Substitutions in an antibody Fv modelled against a putative Shiga-like toxin A subunit

Our target is a putative Shiga-like toxin A subunit from Enterobacterales, possibly a single domain of it, and its residues carry no prefix: MKKAFVFLLGFPMLAQASDYNCAAVGSMMEDALFTAITRDLKIEANSIQRNNTKIEHLGIYPVGKPYAKQLGHVDFQADKNQSGKTFFPEDEYVMTNFENGARTITAKYTYMNKSGRRDVFIATSVMNADECSVRFNGYLTLSREF

We start from this Fv, with heavy-chain residues marked H:, light-chain residues marked L:, and each chain numbered sequentially: VH: QVQLVQSGAEVKKPGESVKVSCKASGYTFTIYYMHWVRQAPGQGLEWMGWIYPKDGDTQYNEKFKGRVTITADKSTSTAYMELSSLRSEDTAVYYCARQKGPDFYWGQGTTVTVSS VL: DIQMTQSPSSLSASVGDRVTITCKASQNNPEYTAWYQQKPGKAPKLLISSATILASGVPSRFSGSGSGTDFTLTISSLQPEDFATYFCQQLSRSSVTFGQGTKVEIK

This is the structural model for those sequences.
Amino acid sequence: MKKAFVFLLGFPMLAQASDYNCAAVGSMMEDALFTAITRDLKIEANSIQRNNTKIEHLGIYPVGKPYAKQLGHVDFQADKNQSGKTFFPEDEYVMTNFENGARTITAKYTYMNKSGRRDVFIATSVMNADECSVRFNGYLTLSREF
Amino acid sequence: QVQLVQSGAEVKKPGESVKVSCKASGYTFTIYYMHWVRQAPGQGLEWMGWIYPKDGDTQYNEKFKGRVTITADKSTSTAYMELSSLRSEDTAVYYCARQKGPDFYWGQGTTVTVSS
Amino acid sequence: DIQMTQSPSSLSASVGDRVTITCKASQNNPEYTAWYQQKPGKAPKLLISSATILASGVPSRFSGSGSGTDFTLTISSLQPEDFATYFCQQLSRSSVTFGQGTKVEIK
């Protein structure tokens, strides 16, 4: 009886199921994707029926140290290139993508406009135990009908 | 559990030097900046400088450059701040602070009193 | 150096009052601003990270707002344990600066 209540109140299985909520419409990852596609592709944000977006979860994987180093180095250099100085040491940019249970999350998003036409993207982020998107890793365009 | 434990209070005479220690535990000492900040009685916080323990790189507030030396011992996870040519206006509480992201996490402070 | 001008330098308030403390930076650039609480004889304690983010374990009556050069710390309903000195802090890429502090005293 006690174990059943713990499972219903956010035991690890429920927390694992909620990990895919990090891909949901309005999540940090989806908001970053939506912002990126409307800016980059010059799509009017209000033409998209965002609440009708179809989401297919493609996987969640540990980041791993070599990938965290790659991401951290890129971000360190980008910060350094702005002024010759950085806010943080390079190893801290690395550890942001590695600590606190860091994992990649990848999902396929089908956006629909008011005419029923579809645009399809794959997006990925680094998430951790506290945030759905500590780093948005970009998107791939699979198909555009608008 | 992250902790910064500083050395005990010191009483010094003008012209002497003081070296304050800050022992870190509960995190990877080498990959975060360690700052030193002081606070004179009844006054605000004054940044003195930082060290990156991994390579020993430092930056100092120009007010203290020439009198302050910040060092780190990676083998004991301990940072040090040495202030030379002490004056009465150097009487203050001296804090170490770990920077994680943009935020500081502070040691308990070390009172240094400079009196003739 | 970026200077942080904090106001007021002190204020008197009663339990239950709404308290607002402001901090103004001398430059508008992409920086991190934090708020710290300090009780007598104690080290500063982080309240607000990055202008608006409540630190872990800090009560929800504390909030931060602002951007650019103007930042505000708000205590929505002052509690007895909130009588302390509050500091804003700005982190730039090459230096750290603090506001002068605001002492919140019992009325």

All the structures and binding effects here come from computation, and none has been measured.

Step one puts histidine in place of H:Ile31 and threonine in place of H:Tyr32, both in CDR-H1, and lysine in place of L:Arg93 in CDR-L3. In silico, affinity declines relative to the starting design. Neither antibody settles into a reliable position on the target, so we have no contacts to explain the drop and cannot apportion it among the substitutions. The starting design remains the current lead.

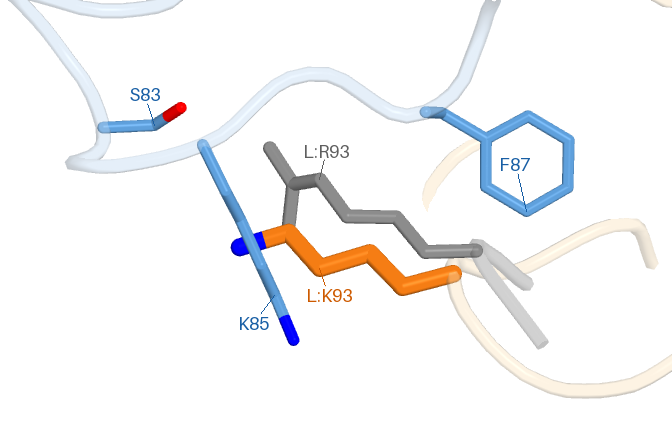
Lysine in place of L:Arg93 near Ser83, Lys85 and Phe87, with the old binder laid onto the new pose, the old side chain in gray, the new one in orange and target residues in blue. Only one of the repeated predictions is pictured each time, with dashes for its possible hydrogen bonds; some don't hold up in repeat predictions, and the text doesn't count them.

Step two tries tryptophan in place of L:Tyr32, in CDR-L1. The model says this weakens the interface. Tryptophan keeps the position aromatic while adding bulk, but the placement is again too uncertain to tell us what either ring touches. We keep the tyrosine.

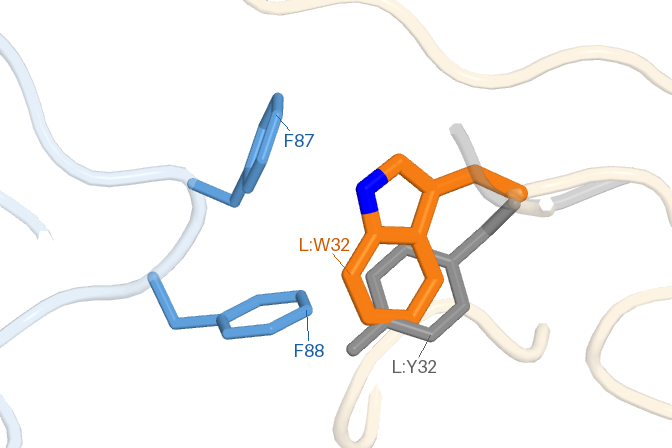
Tryptophan in place of L:Tyr32, shown with the target's Phe87 and Phe88.

Step three puts threonine in place of H:Tyr52, in CDR-H2. The predicted outcome is a large gain. For the first time the antibody takes up a well-defined position, with H:Thr52 resting against Pro89 in a target loop. A short side chain with a methyl group is a reasonable partner for a proline ring, and perhaps the tyrosine was too large to let the surfaces meet. That is an inference, since we have no dependable view of the tyrosine's contacts. This variant becomes the current lead.

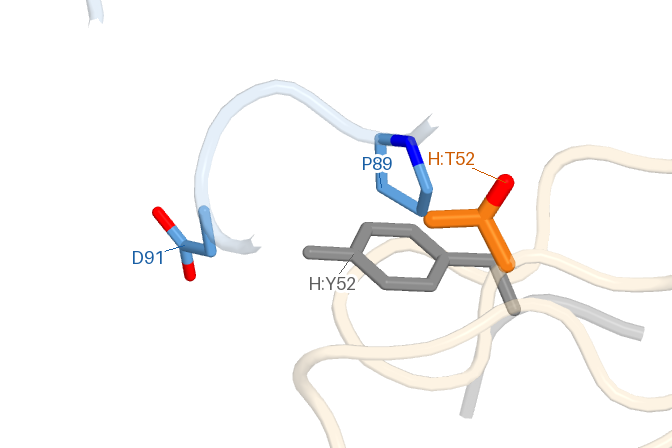
Threonine in place of H:Tyr52, shown with the target's Pro89 and Asp91.

Step four combines aspartate in place of H:Thr28, in CDR-H1, with glycine in place of L:Glu31, in CDR-L1. In the model, this binder outperforms the current lead. H:28 makes no lasting contact with the target in either form. L:Glu31 lies against Phe87, whereas the glycine only grazes it. Taking a charge away from a hydrophobic ring may help, but the contacts do not settle the matter, and neither substitution is tested alone. We carry both forward.

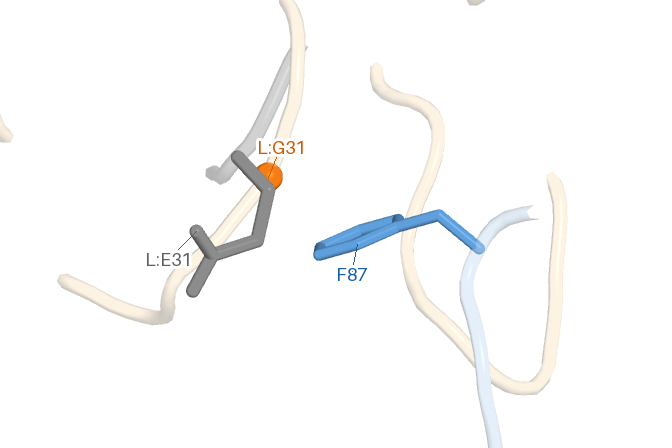
Glycine in place of L:Glu31, shown with the target's Phe87.

Step five puts aspartate in place of L:Ser94, in CDR-L3. The variant probably binds about as well as the current lead. Both side chains sit against Lys85. You might expect an acid beside a lysine to form a salt bridge, but none appears here, and the unchanged contact fits the unchanged outcome. The serine stays.

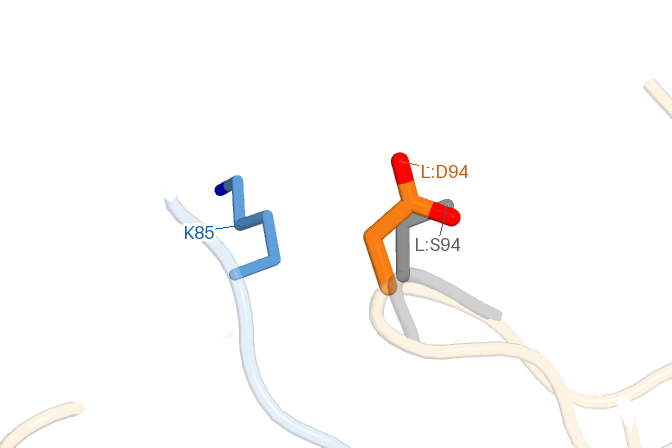
Aspartate in place of L:Ser94, shown with the target's Lys85.

Step six tries tryptophan in place of L:Ile53, in CDR-L2. Against the current lead, it ties on predicted affinity. Neither residue holds a steady contact with the target, so the larger ring presumably has nothing to bury itself against. We leave it behind.

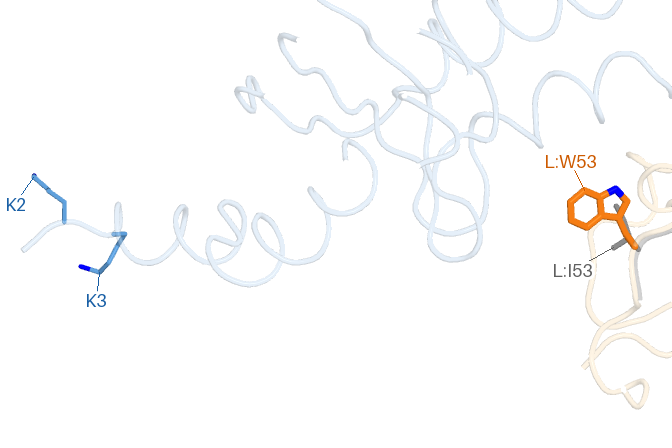
Tryptophan in place of L:Ile53, shown with the target's Lys2 and Lys3.

Step seven brings asparagine in place of H:Tyr33 in CDR-H1, valine in place of L:Pro30 in CDR-L1, and threonine in place of L:Ile53. Computed affinity improves over the current lead. H:Tyr33 lies across Phe87, Phe88 and Pro89, while the smaller asparagine keeps only Pro89. L:Val30 brushes Phe87 just as the proline does, and L:53 still has no stable partner. So the design improves while giving up contact. A smaller residue might let the target loop seat more comfortably, but we cannot credit any one substitution. All three go into the current lead.

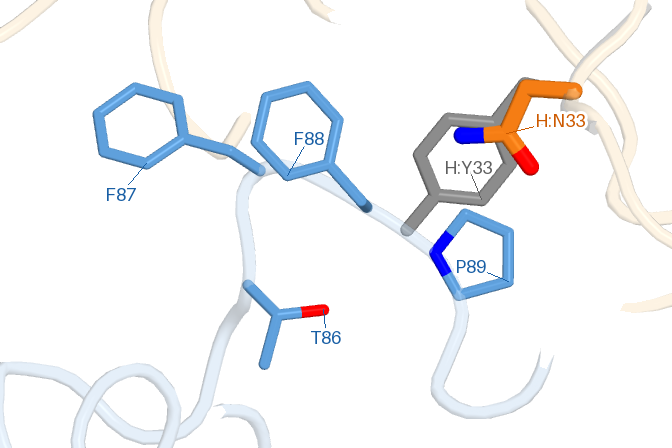
Asparagine in place of H:Tyr33, shown with the target's Thr86, Phe87, Phe88 and Pro89.

Step eight puts leucine in place of H:Ile31, tryptophan in place of H:Gln59 in CDR-H2, and tyrosine in place of L:Gly31. The model says the interface weakens sharply. H:Ile31 fits against Asp91, Glu92 and Met95 on a target helix, and leucine, branching farther from the backbone, loses Glu92. H:Gln59 hydrogen-bonds to Lys85, while tryptophan merely leans on it. Elsewhere, the salt bridge from H:Lys100 to Glu99 disappears. L:Tyr31 does make fuller contact with Phe87, but that apparently cannot repay the losses. We keep none of these.

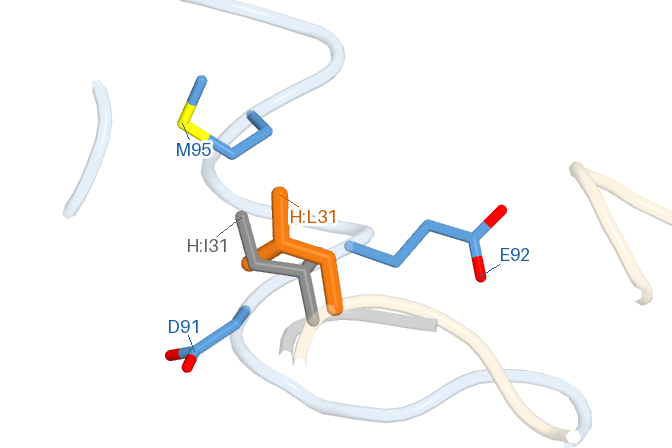
Leucine in place of H:Ile31, shown with the target's Asp91, Glu92 and Met95.

Step nine pairs serine in place of H:Tyr32 with aspartate in place of L:Ser94. The computed result is a loss against the current lead. The tyrosine presses against Glu92, which serine hardly reaches. This time L:Asp94 does form a salt bridge with Lys85, but H:Gln59 loses its hydrogen bond to that same lysine, so we may only be trading partners. L:Leu91 also comes off Phe87. Because the aspartate alone was neutral on an earlier lead, suspicion leans toward the serine, though this pairing does not prove it. Both are dropped.

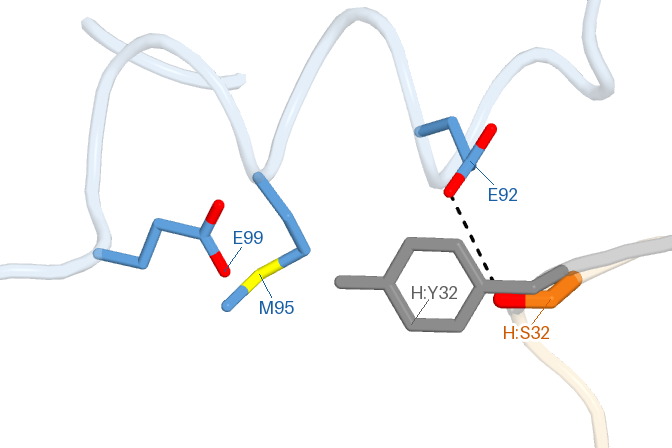
Serine in place of H:Tyr32, shown with the target's Glu92, Met95 and Glu99.

Step ten combines leucine in place of H:Ile31 with tyrosine in place of L:Arg93. This binder is predicted to underperform the current lead by a wide margin. Leucine again misses Glu92. L:Arg93 forms a salt bridge with Asp79 and lies along Gln82, Lys85, Thr86 and Phe87. Tyrosine covers similar ground, exchanging Gln82 for Ser83, and it touches and hydrogen-bonds to Asp79. A neutral hydroxyl cannot supply the arginine's charge attraction, however. Either change could be costly, and the current lead stands.

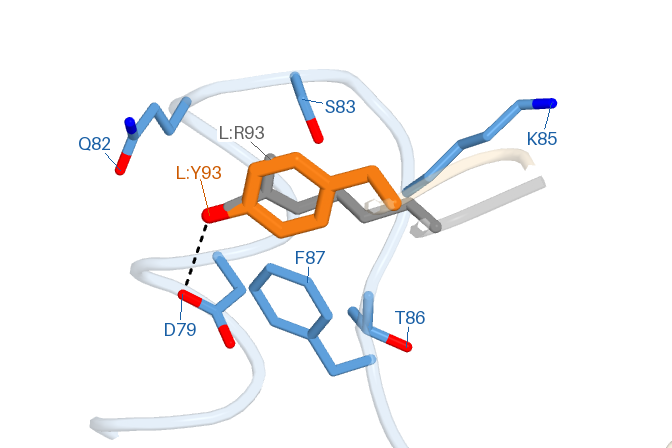
Tyrosine in place of L:Arg93, shown with the target's Asp79, Gln82, Ser83, Lys85, Thr86 and Phe87.

Step eleven puts arginine in place of H:Gly101, in CDR-H3, and leucine in place of L:Tyr32. The variant probably binds the target about equally well. Arginine preserves the glycine's backbone hydrogen bond to Glu92, and adds contact with Phe88 and a hydrogen bond to Thr96. Leucine meets both Phe87 and Phe88, as the tyrosine does, and L:Leu91 now reaches Phe88 too. The extra contacts bring no net benefit. Both substitutions may be harmless, or one may offset the other. We stay with the current lead.

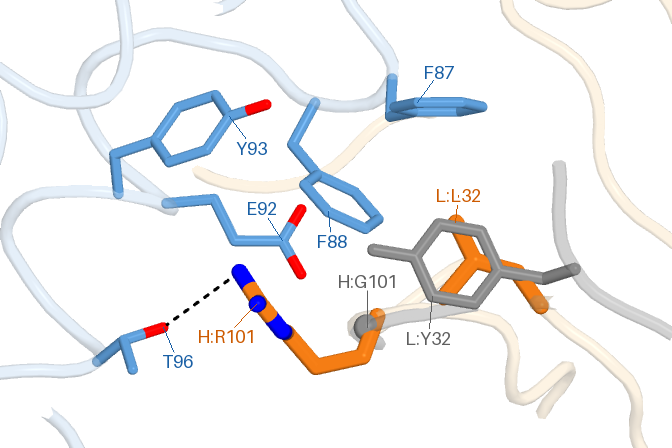
Arginine in place of H:Gly101 and leucine in place of L:Tyr32, shown with the target's Phe87, Phe88, Glu92, Tyr93 and Thr96.

Step twelve tries phenylalanine in place of H:Tyr32, isoleucine in place of L:Tyr32, and tyrosine in place of L:Leu91 in CDR-L3. Against the current lead, it loses on modelled affinity. H:Phe32 keeps Glu92 and adds Met95. L:Ile32 holds Phe87 but lets go of Phe88, while L:Tyr91 touches both where the leucine touches only Phe87. Meanwhile, H:Gln59 loses its hydrogen bond to Lys85, and H:Gln99 loses its bond to the Phe87 backbone. The rearranged hydrophobic contacts may be pulling these polar groups out of alignment. Nothing is carried forward.

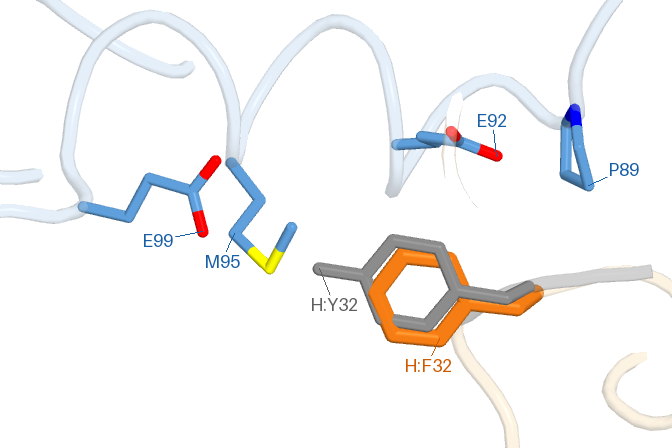
Phenylalanine in place of H:Tyr32, shown with the target's Pro89, Glu92, Met95 and Glu99.

Step thirteen puts leucine in place of H:Ile31, lysine in place of L:Tyr32, and tyrosine in place of L:Leu91. In silico, affinity falls steeply. The antibody can no longer be placed with confidence, so we can reason only from the old contacts. The lysine puts a charge where an aromatic ring met Phe87 and Phe88, which is plausibly a poor match, and the other changes alter residues facing the helix and Phe87. Notice that H:Leu31 has now appeared in three large losses, though never by itself. We discard the variant.

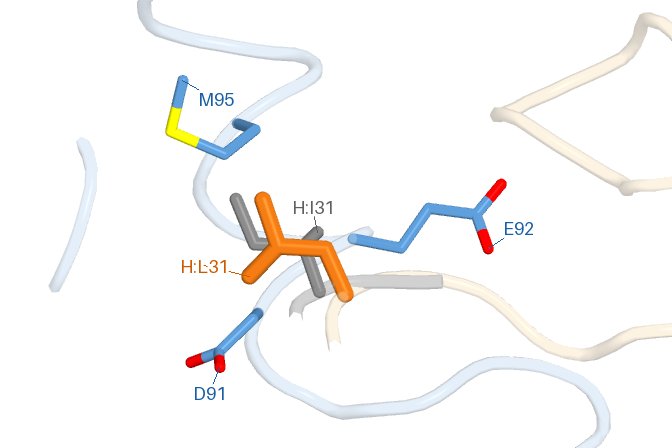
Leucine in place of H:Ile31, shown with the target's Asp91, Glu92 and Met95.

Step fourteen pairs phenylalanine in place of H:Gly101 with valine in place of L:Tyr32. The model says this greatly weakens the interface. Again there is no trustworthy pose. In the current lead, these positions supply the backbone bond to Glu92 and contact with Phe87 and Phe88. Size alone at H:101 seems an unlikely explanation, since arginine was accommodated. A rigid ring may fit less easily than that flexible chain, or valine may be too short to span the target's phenylalanines. Neither is kept.

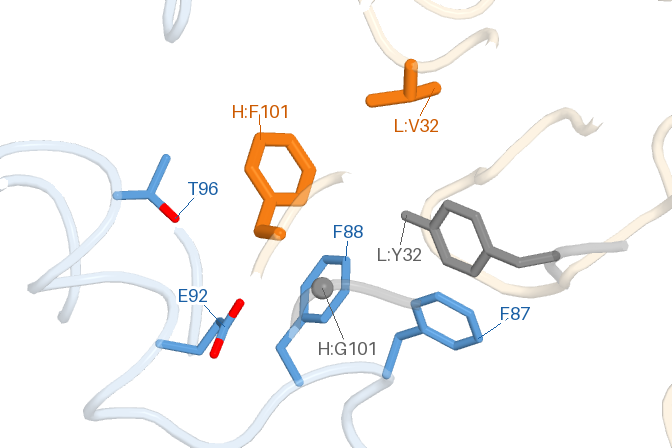
Phenylalanine in place of H:Gly101 and valine in place of L:Tyr32, shown with the target's Phe87, Phe88, Glu92 and Thr96.

Step fifteen puts leucine in place of L:Gly31 and tryptophan in place of L:Tyr32. The predicted outcome is a loss. Leucine fails to keep even the glycine's light touch on Phe87, while tryptophan meets both phenylalanines as the tyrosine does. L:Arg93 gains a hydrogen bond to Gln82, but H:Gln99 loses its bond to the Phe87 backbone. Added bulk may be nudging the target loop, which would agree with the setback for tryptophan alone in step two. The current lead is unchanged.

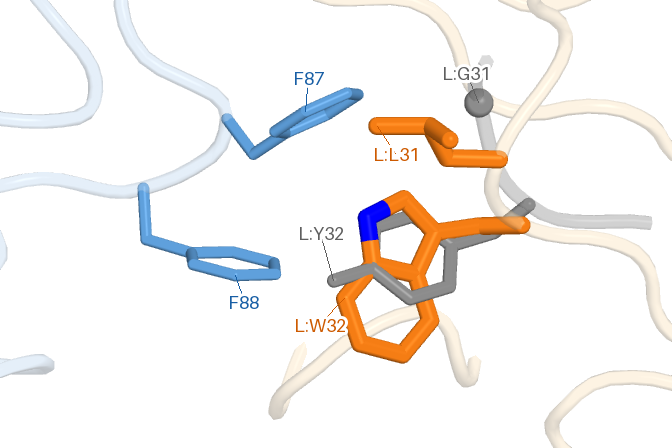
Tryptophan in place of L:Tyr32 and leucine in place of L:Gly31, shown with the target's Phe87 and Phe88.

The best design overall is therefore the one from step seven, carrying H:Asp28, H:Asn33, H:Thr52, L:Val30, L:Gly31 and L:Thr53. It is predicted to bind far better than the start, with a confidently modelled interface.

Here is its sequence: VH: QVQLVQSGAEVKKPGESVKVSCKASGYDFTIYNMHWVRQAPGQGLEWMGWITPKDGDTQYNEKFKGRVTITADKSTSTAYMELSSLRSEDTAVYYCARQKGPDFYWGQGTTVTVSS VL: DIQMTQSPSSLSASVGDRVTITCKASQNNVGYTAWYQQKPGKAPKLLISSATTLASGVPSRFSGSGSGTDFTLTISSLQPEDFATYFCQQLSRSSVTFGQGTKVEIK

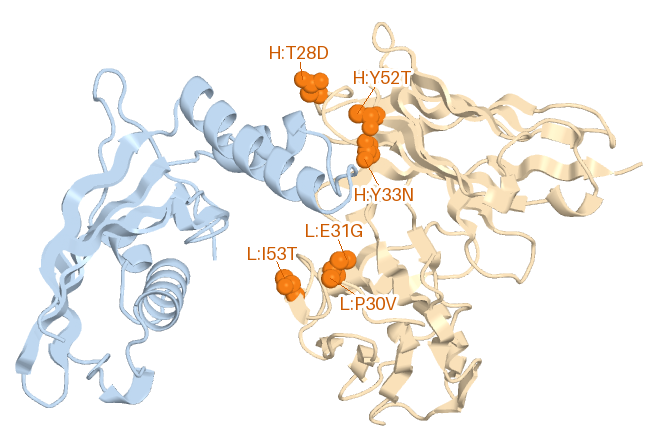
The whole final complex, with the target in pale blue, the binder in pale orange and side chains that differ from the start as orange spheres.

So what does this target want? The predictions favor a binder that cradles the loop from Lys85 to Pro89 without crowding it. Beside Pro89 they favor small side chains: H:Thr52, the only substitution to give a gain on its own, and, less certainly, H:Asn33. Phe87 and Phe88 take ring and hydrophobic partners, supplied by L:Tyr32, L:Leu91 and H:Pro102. H:Gln99 hydrogen-bonds to the Phe87 backbone, and H:Gln59 to Lys85, which also rests against L:Ser94.

Around that loop, the predictions favor positive charges opposite the target's acids: L:Arg93 with Asp79, H:Lys54 with Asp91, and H:Lys100 with Glu99. Along the helix bearing Glu92, they favor keeping the branched H:Ile31, the ring of H:Tyr32 and the backbone hydrogen bond from H:Gly101.

They argue against tryptophan at L:32 and, with the caution that these came only in combinations, against leucine at H:31, small residues at H:32, bulk at L:31, lysine, valine or isoleucine at L:32, phenylalanine at H:101, tyrosine at L:91, and replacing L:Arg93. Above all, they give no reason to chase extra contact at the expense of the hydrogen bonds and salt bridges already in place.